# Side-chain swaps in a nanobody directed at an HPr protein

The target is an HPr family phosphocarrier protein from a Lachnospiraceae bacterium.

Target sequence: MLKKTVTIGMANGLDANEIAVLVQKSCKYSASVHLQIGTKKVNAKSIMGMLNICEAKGTEITLICDGSDEEKALNDIAAYIESGK

Starting nanobody, numbered sequentially along the chain: EVQLVESGGGLVEAGGSLRLSCVASGLTFSTYEMAWFRQVPGQEREFVSHIGTRGTITYYADSVKGRFTISRDNAKNAMYLQMNELKPDDTAVYYCAADLYWRDDDFPESSYIFWGQGTQVTVSS

Co-folded model of the target and the binder:
Amino acid sequence: MLKKTVTIGMANGLDANEIAVLVQKSCKYSASVHLQIGTKKVNAKSIMGMLNICEAKGTEITLICDGSDEEKALNDIAAYIESGK
Amino acid sequence: EVQLVESGGGLVEAGGSLRLSCVASGLTFSTYEMAWFRQVPGQEREFVSHIGTRGTITYYADSVKGRFTISRDNAKNAMYLQMNELKPDDTAVYYCAADLYWRDDDFPESSYIFWGQGTQVTVSS
Repeated sequence: MLKKTVTIGMANGLDANEIAVLVQKSCKYSASVHLQIGTKKVNAKSIMGMLNICEAKGTEITLICDGSDEEKALNDIAAYIESGK
Repeated sequence: EVQLVESGGGLVEAGGSLRLSCVASGLTFSTYEMAWFRQVPGQEREFVSHIGTRGTITYYADSVKGRFTISRDNAKNAMYLQMNELKPDDTAVYYCAADLYWRDDDFPESSYIFWGQGTQVTVSS
């Protein structure tokens, strides 16, 4: 299991469009993918869970990946969160 | 070559304050998770504090919570530890540590790949 703090770099923050892309990217990996935001921990493979979040650009969150491809997943998803691409 | 260099240690009376610094070179500092550890001779290194890459997510050992404040300045490649209300039990060598990631739960020293050489803090009664 790997954890890394990442800063939301997308212009509109974690908006519905960005959440949809993030869920798609997360689902490519066998590792579990979660975001921790304060006391909340959300499954990044769950569109329903992710749509309950609204976080602005500049917010620092914790990305958590656990599984056989955890490092690859964490690096790809962290890059997306920080750049929007 | 990665280097972490601690400074700011010294002798201080109980109840006093010190500010430790850790300056990093040879890495992209803003992408690293950072931590402070301390060690008393004959004991294992003890976790003190951890700080996220931007510096807004922080963790503290229970023994220092409320007295110590971790911070970082990514423009200066530096991390800091403000130590207030110092006690004789805070006497130790303080180490700066870094890794791209950390593992859950207890912040073991094995989670960090890069280490400084340490700075001595001595708190007199």

Plausible as they may seem, all structures and binding effects described here are computed, not measured.

## Round 1: G52P

The binder's G52, in CDR2, lies in faint contact with target residues T5 and E60. Proline here makes a much poorer predicted binder, and no reliable complex emerges. Glycine has no side chain and allows unusual backbone angles, so the rigid proline ring probably crowds the site or distorts the loop.

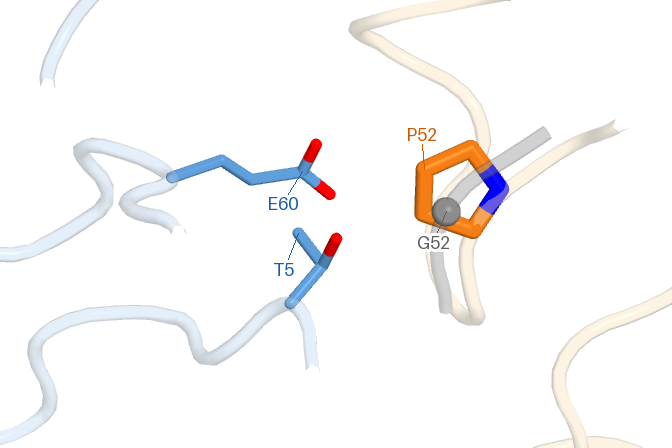
G52P beside target T5 and E60, with the old residue in gray, the new one in orange and the target's residues in blue. These views use one predicted model apiece and draw its polar contacts as dashes; a bond that most other predictions lack is treated as absent in the text.

## Round 2: I57Q

Further along CDR2, I57 rests against the target's T5, E60 and I61, and its backbone hydrogen-bonds to E60. With glutamine, predicted binding is far weaker, and the nanobody cannot be placed with confidence. A branched hydrocarbon seems to suit this patch of strand better than a flexible amide that needs polar partners.

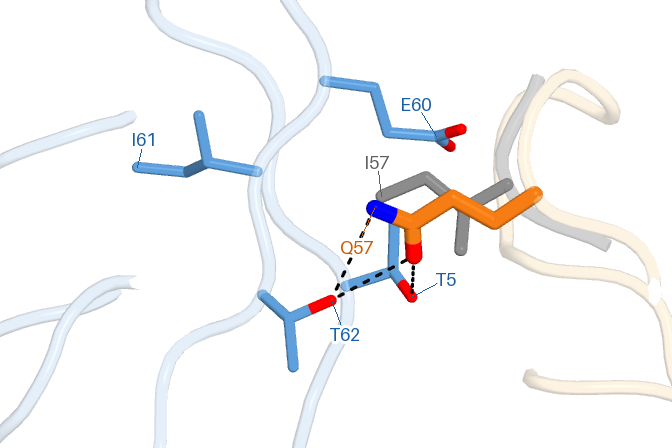
I57Q with target residues T5, E60, I61 and T62.

## Round 3: G52E

Glutamate replaces the CDR2 glycine that grazes the target's T5 and E60. The swap is strongly disfavored by the calculation, which yields no trustworthy binding geometry. Repulsion from target E60 may contribute, but since uncharged proline fares similarly, lack of room is the simpler inference.

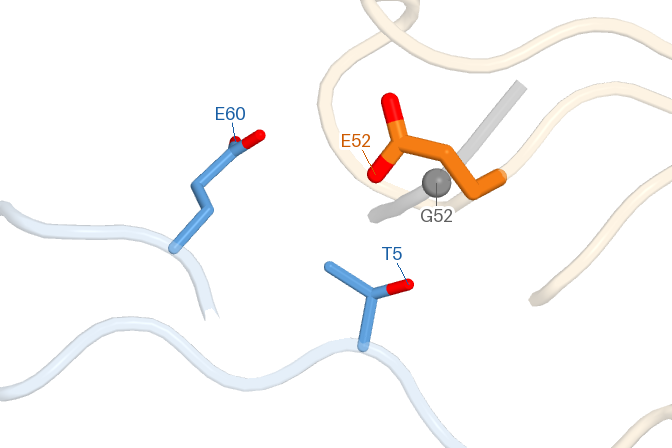
G52E near target T5 and E60.

## Round 4: L100Y

In CDR3, L100 engages the target through a backbone hydrogen bond to K4. Tyrosine leaves predicted binding about the same, and the starting design remains the current lead. The backbone bond survives, the new ring leans on K4, and the binder's R54 picks up contact with target G58. These additions bring no evident benefit, suggesting that the main chain does the useful work at position 100.

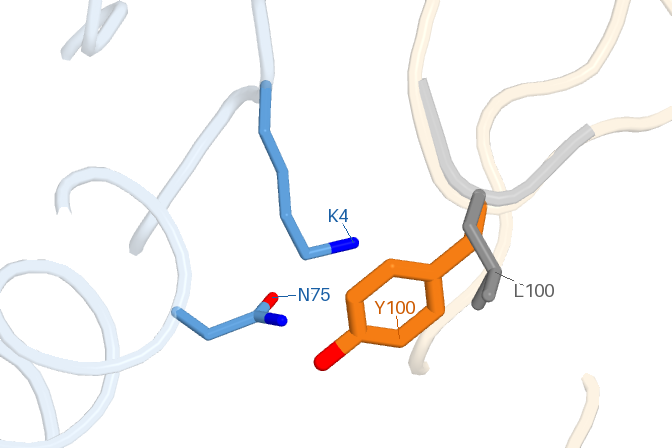
L100Y with target residues K4 and N75.

## Round 5: W102V

W102 of CDR3 spreads over the target's K3, K4, T5 and T62 and shares a main-chain hydrogen bond with K3. On changing it to valine, the modelled interface deteriorates. Valine keeps the bond but packs only against K3. The binder's Y101 also loses its packing on target K4, while its T53 gains a hydrogen bond to target E60. Valine is probably too small to cover the surface that an aromatic ring spans.

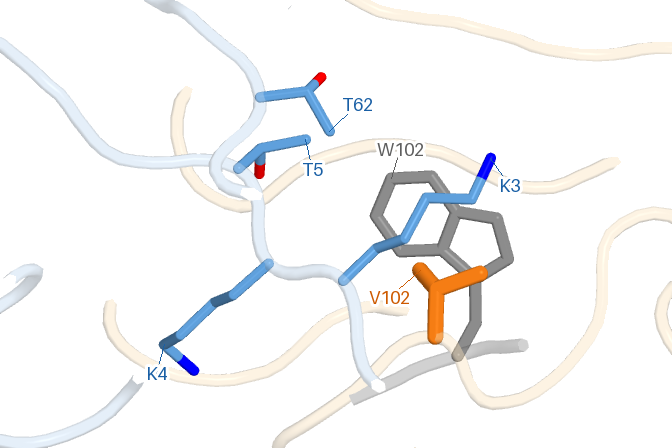
W102V against target K3, K4, T5 and T62.

## Round 6: L100D

Aspartate takes the place of the CDR3 leucine whose backbone bonds to target K4. This is predicted to diminish binding. The backbone bond persists, but no salt bridge to the lysine appears, and the binder's neighboring Y101 stops packing on target E71. A charge without a partner may be costly to shield from water, or may unsettle the loop.

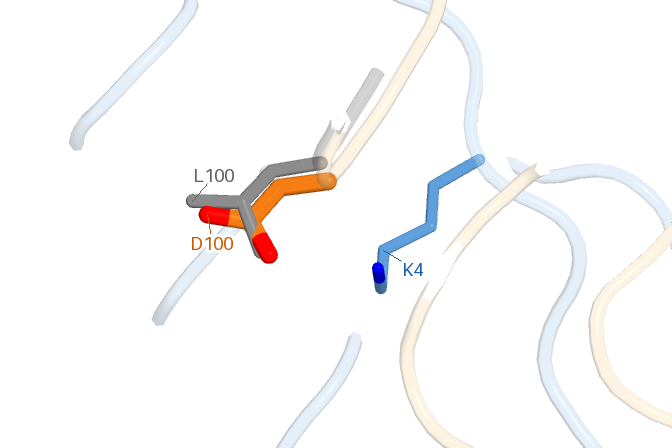
L100D beside target K4.

## Round 7: R103L

The binder's R103, in CDR3, reaches the target's N-terminus, hydrogen-bonding to the backbone of M1 and lying against L2. The leucine variant is a poorer predicted binder. It only brushes M1 and L2, although the binder's R54 gains contact with target G58. A wholly nonpolar side chain may be ill suited to this chain end, but the contacts alone do not establish the cause.

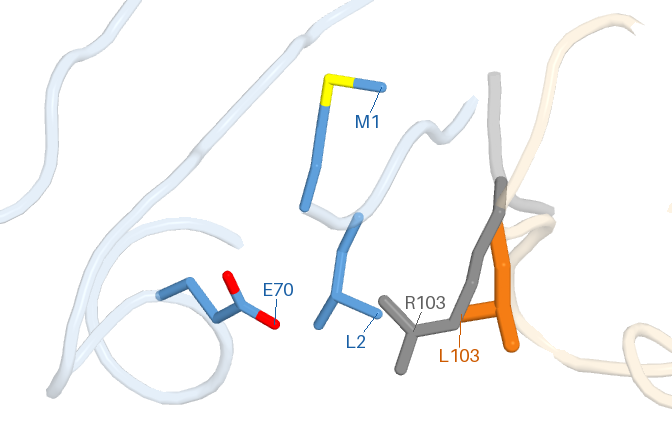
R103L with target residues M1, L2 and E70.

## Round 8: T53L

T53 of CDR2 is closely tied to the target: its backbone hydrogen-bonds to T5 and E60, and its hydroxyl to both the main chain and side chain of T5. Leucine is predicted to diminish binding sharply, leaving no dependable model of the complex. It is larger than threonine and has no hydroxyl, so it likely disrupts both the fit and the polar network.

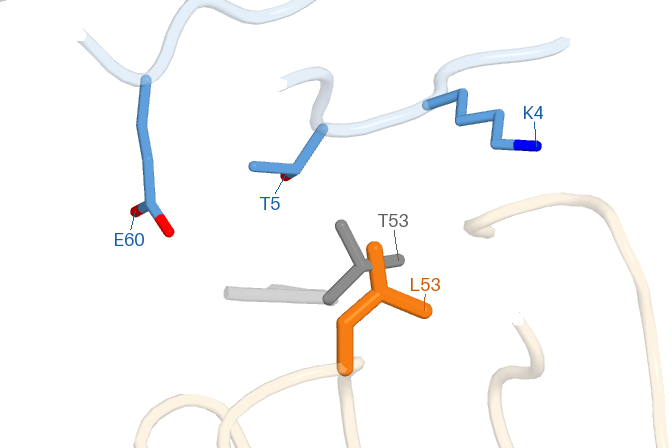
T53L near target K4, T5 and E60.

## Round 9: L100F

Phenylalanine is tried in place of L100, the binder residue with a backbone link to target K4. The calculation shows no clear preference, and the current lead stays. The backbone bond is retained, and the binder's R54 again meets target G58. Taken with tyrosine and aspartate, this suggests that the position accepts various large, uncharged side chains without rewarding any in particular.

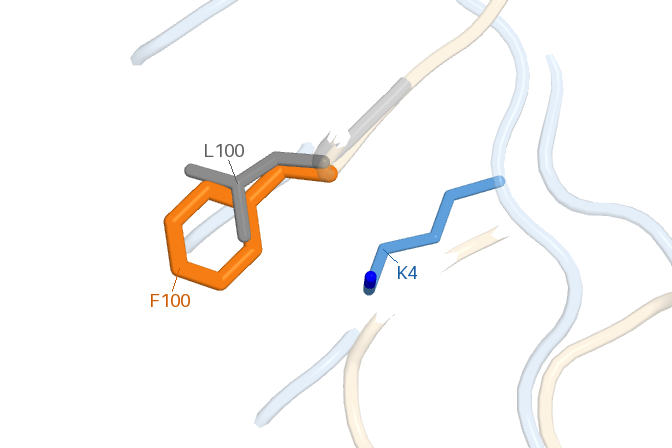
L100F next to target K4.

## Round 10: R103T

Threonine replaces the CDR3 arginine that bonds to the backbone of target M1 and contacts L2. Predicted binding is essentially unchanged, and the swap is not kept. Threonine merely skims the target's M1, L2 and K3, while the binder's R54 gains contact with target G58.

Arginine's contacts thus look dispensable, and their loss cannot by itself explain the leucine result. Polarity, which threonine and arginine share, may matter more.

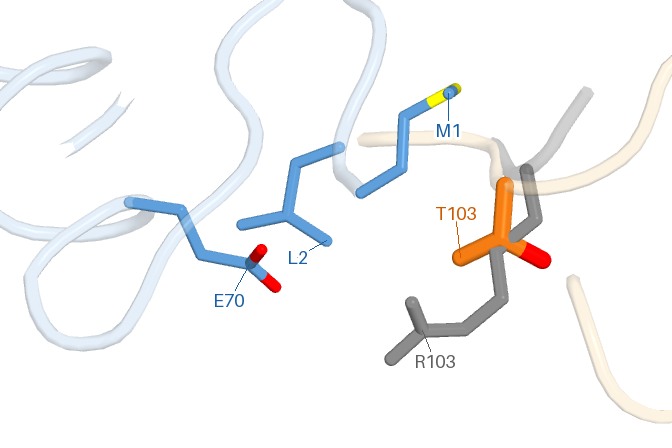
R103T with target residues M1, L2 and E70.

## Round 11: T53N

Asparagine is substituted for the binder's T53, which hydrogen-bonds to target T5 and E60. The modelled interface deteriorates greatly. The new residue keeps the backbone bonds and still reaches the main chain of T5, but the bond to the T5 side chain disappears. Polarity alone seems insufficient here: threonine's compact shape and the exact position of its hydroxyl probably both count.

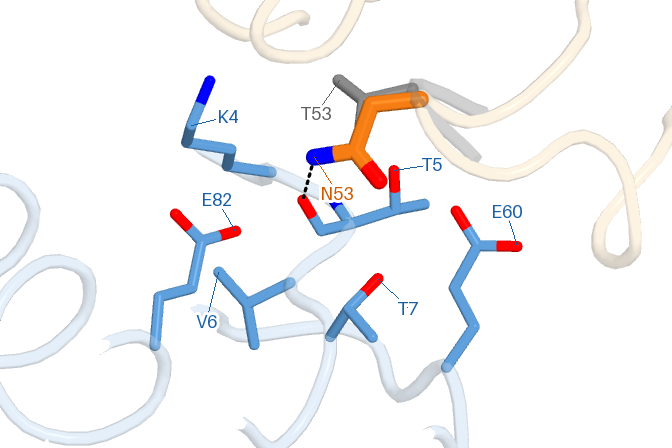
T53N with target residues K4, T5, V6, T7, E60 and E82.

## Round 12: W102F

Phenylalanine replaces the CDR3 tryptophan that covers target K3, K4, T5 and T62. Predicted binding is stronger, and this design becomes the current lead. The smaller ring preserves all of that packing and the main-chain bond to K3. The binder's R54 also gains contact with target G58, though that has appeared before without benefit.

The contacts do not explain the gain. Phenylalanine may sit more comfortably on the lysine stems and threonine methyl groups, while still offering the reach that valine lacks.

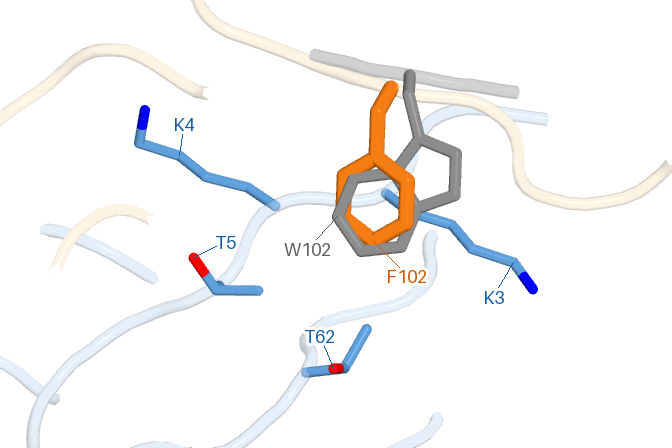
W102F against target K3, K4, T5 and T62.

## Round 13: R54L

In the current lead, R54 of CDR2 lies against the target's T7, G58 and E60. Its side chain hydrogen-bonds to the backbone of G58, and its own backbone to E60. Leucine is predicted to boost binding, so the current lead now carries W102F+R54L.

L54 keeps the backbone bond and the packing on E60 but gives up T7 and G58. A shorter contact list does not explain the improvement. Arginine forms no salt bridge with E60 in the model, so its charge and flexibility may cost more than its contacts return.

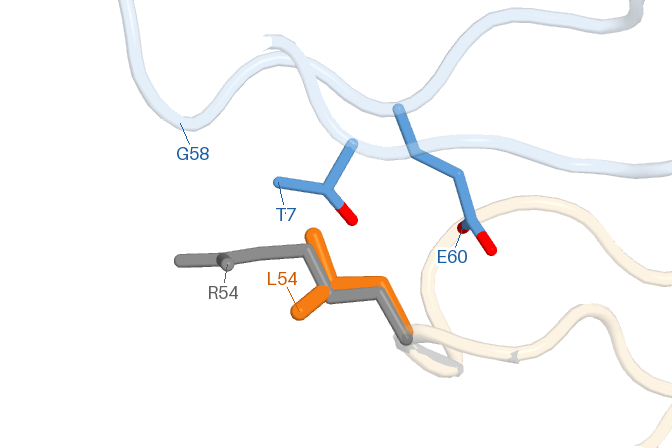
R54L with target residues T7, G58 and E60.

## Round 14: G52R

Arginine goes in at the binder's G52, which only lightly meets target T5 and E60. The result is a far poorer predicted binder with no credible docked arrangement. A charge complementary to E60 fares like proline and glutamate, supporting the inference that this position needs glycine's small size or backbone freedom.

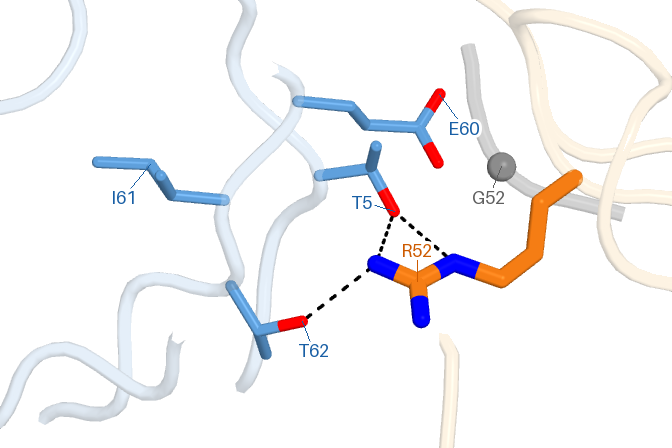
G52R near target T5, E60, I61 and T62.

## Round 15: Y101W

Y101 of CDR3 sits between the target's first strand and a helix, packing against L2, K4, E71 and L74. In the current lead it also hydrogen-bonds to E71 and N75. Tryptophan is disfavored by the calculation. It maintains the packing but loses the hydrogen bonds, which suggests that tyrosine's hydroxyl is a useful link to the polar side chains of the helix.

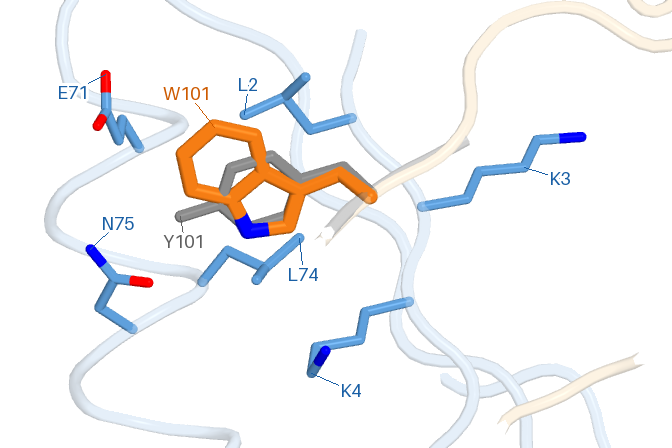
Y101W among target residues L2, K3, K4, E71, L74 and N75.

## Round 16: E33D

From CDR1, E33 leans on target T5 and hydrogen-bonds to both its backbone and its side chain. Shortening it to aspartate makes predicted binding much weaker. D33 still contacts and bonds to the side chain of T5 but no longer reaches its backbone. Elsewhere, the binder's Y101 loses its bond to target E71, and its T53 gains one to target E60. With the charge unchanged, glutamate's extra methylene is the likely reason it fits better.

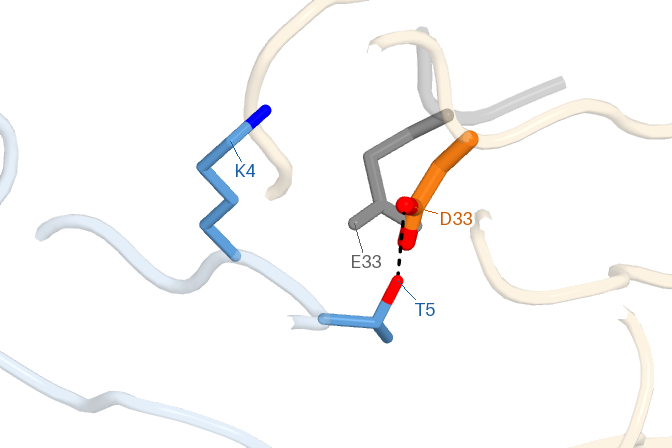
E33D beside target K4 and T5.

## Round 17: T56N

T56 in CDR2 hydrogen-bonds to target E60 through both its backbone and its side chain. With asparagine, the modelled interface neither clearly improves nor deteriorates, and the current lead is retained. N56 keeps the backbone bond and trades the side-chain bond for packing against E60. The hydroxyl here appears replaceable, unlike that of the binder's T53.

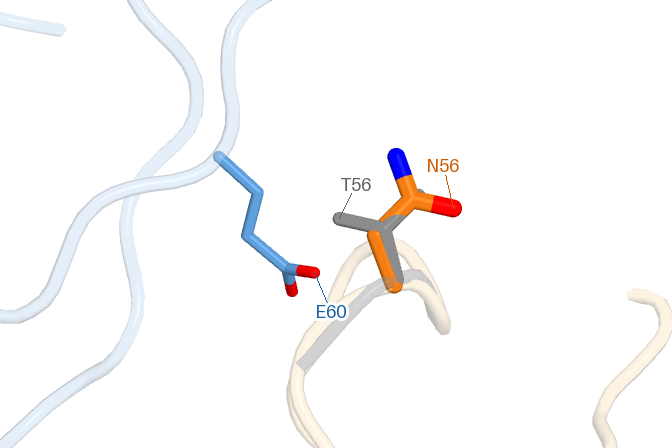
T56N next to target E60.

## Round 18: G55K

The binder's G55 lies within the CDR2 turn, just within reach of target E60. Lysine at this position is predicted to diminish binding. K55 makes a backbone bond to E60 but no salt bridge, and the binder's T56 now packs on that glutamate. Meanwhile the binder's T53, L54 and I57 all lose their backbone bonds to it. Glycine probably lets the turn adopt the shape that cradles the carboxylate.

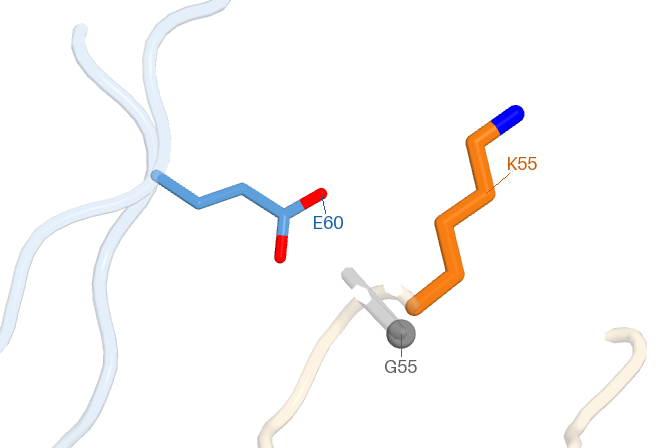
G55K beside target E60.

## Round 19: T53N

Asparagine again replaces the binder's T53, the partner of target T5 and E60, this time alongside F102 and L54. The variant is a poorer predicted binder than the current lead, by a smaller margin than in round 11. Once more, the bond to the T5 side chain is lost while the others remain. Its recurrence in a different background supports a specific role for the threonine hydroxyl.

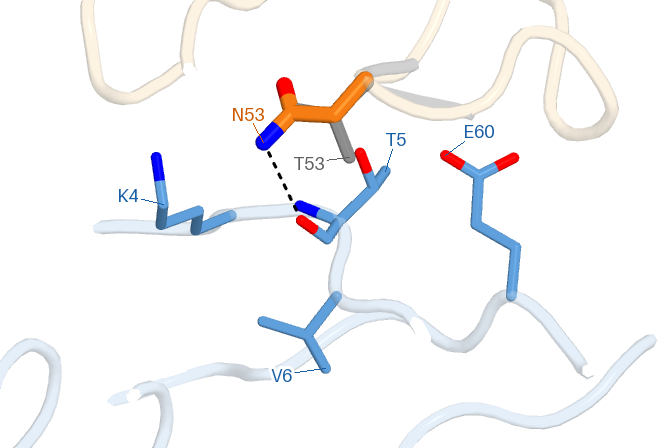
T53N with target residues K4, T5, V6 and E60.

## The resulting design: W102F+R54L

The best design overall carries W102F+R54L. It is a far better predicted binder than the starting nanobody, and its interface is modelled with confidence.

Final sequence: EVQLVESGGGLVEAGGSLRLSCVASGLTFSTYEMAWFRQVPGQEREFVSHIGTLGTITYYADSVKGRFTISRDNAKNAMYLQMNELKPDDTAVYYCAADLYFRDDDFPESSYIFWGQGTQVTVSS

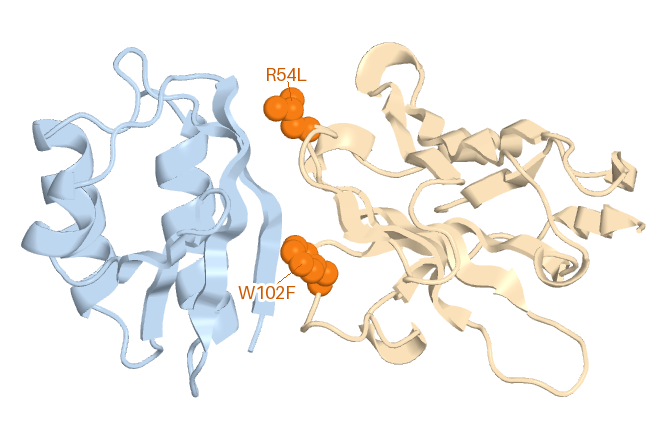
The whole final complex, with the target in pale blue, the binder in pale orange and the side chains that differ from the start as orange spheres.

## What this target wants from a binder

The predictions favor precise hydrogen bonding along the target's first strand. Target T5 is best served by glutamate at binder position 33 and threonine at 53. Avoid shortening the former to aspartate or exchanging the latter for leucine or asparagine. The backbones of binder T31, L100 and F102 add bonds to target K4 and K3.

At target E60, the calculation favors a CDR2 turn that offers its backbone to the carboxylate. Keep glycine at binder positions 52 and 55, where every replacement tried is disfavored, including positive charges. Nonpolar isoleucine is preferred to glutamine at 57 and leucine to arginine at 54, while 56 accepts threonine or asparagine.

In CDR3, the preferred residues are aromatics matched to their sites: tyrosine at 101, whose hydroxyl reaches target E71 and N75, and phenylalanine at 102, which covers target K3, K4, T5 and T62. Tryptophan is less favored at both, and valine appears too small at 102. Position 100 tolerates leucine, phenylalanine or tyrosine but not aspartate, and 103 tolerates arginine or threonine but not leucine. Across this site, predicted binding appears to depend more on side-chain fit and loop shape than on added contacts or charges.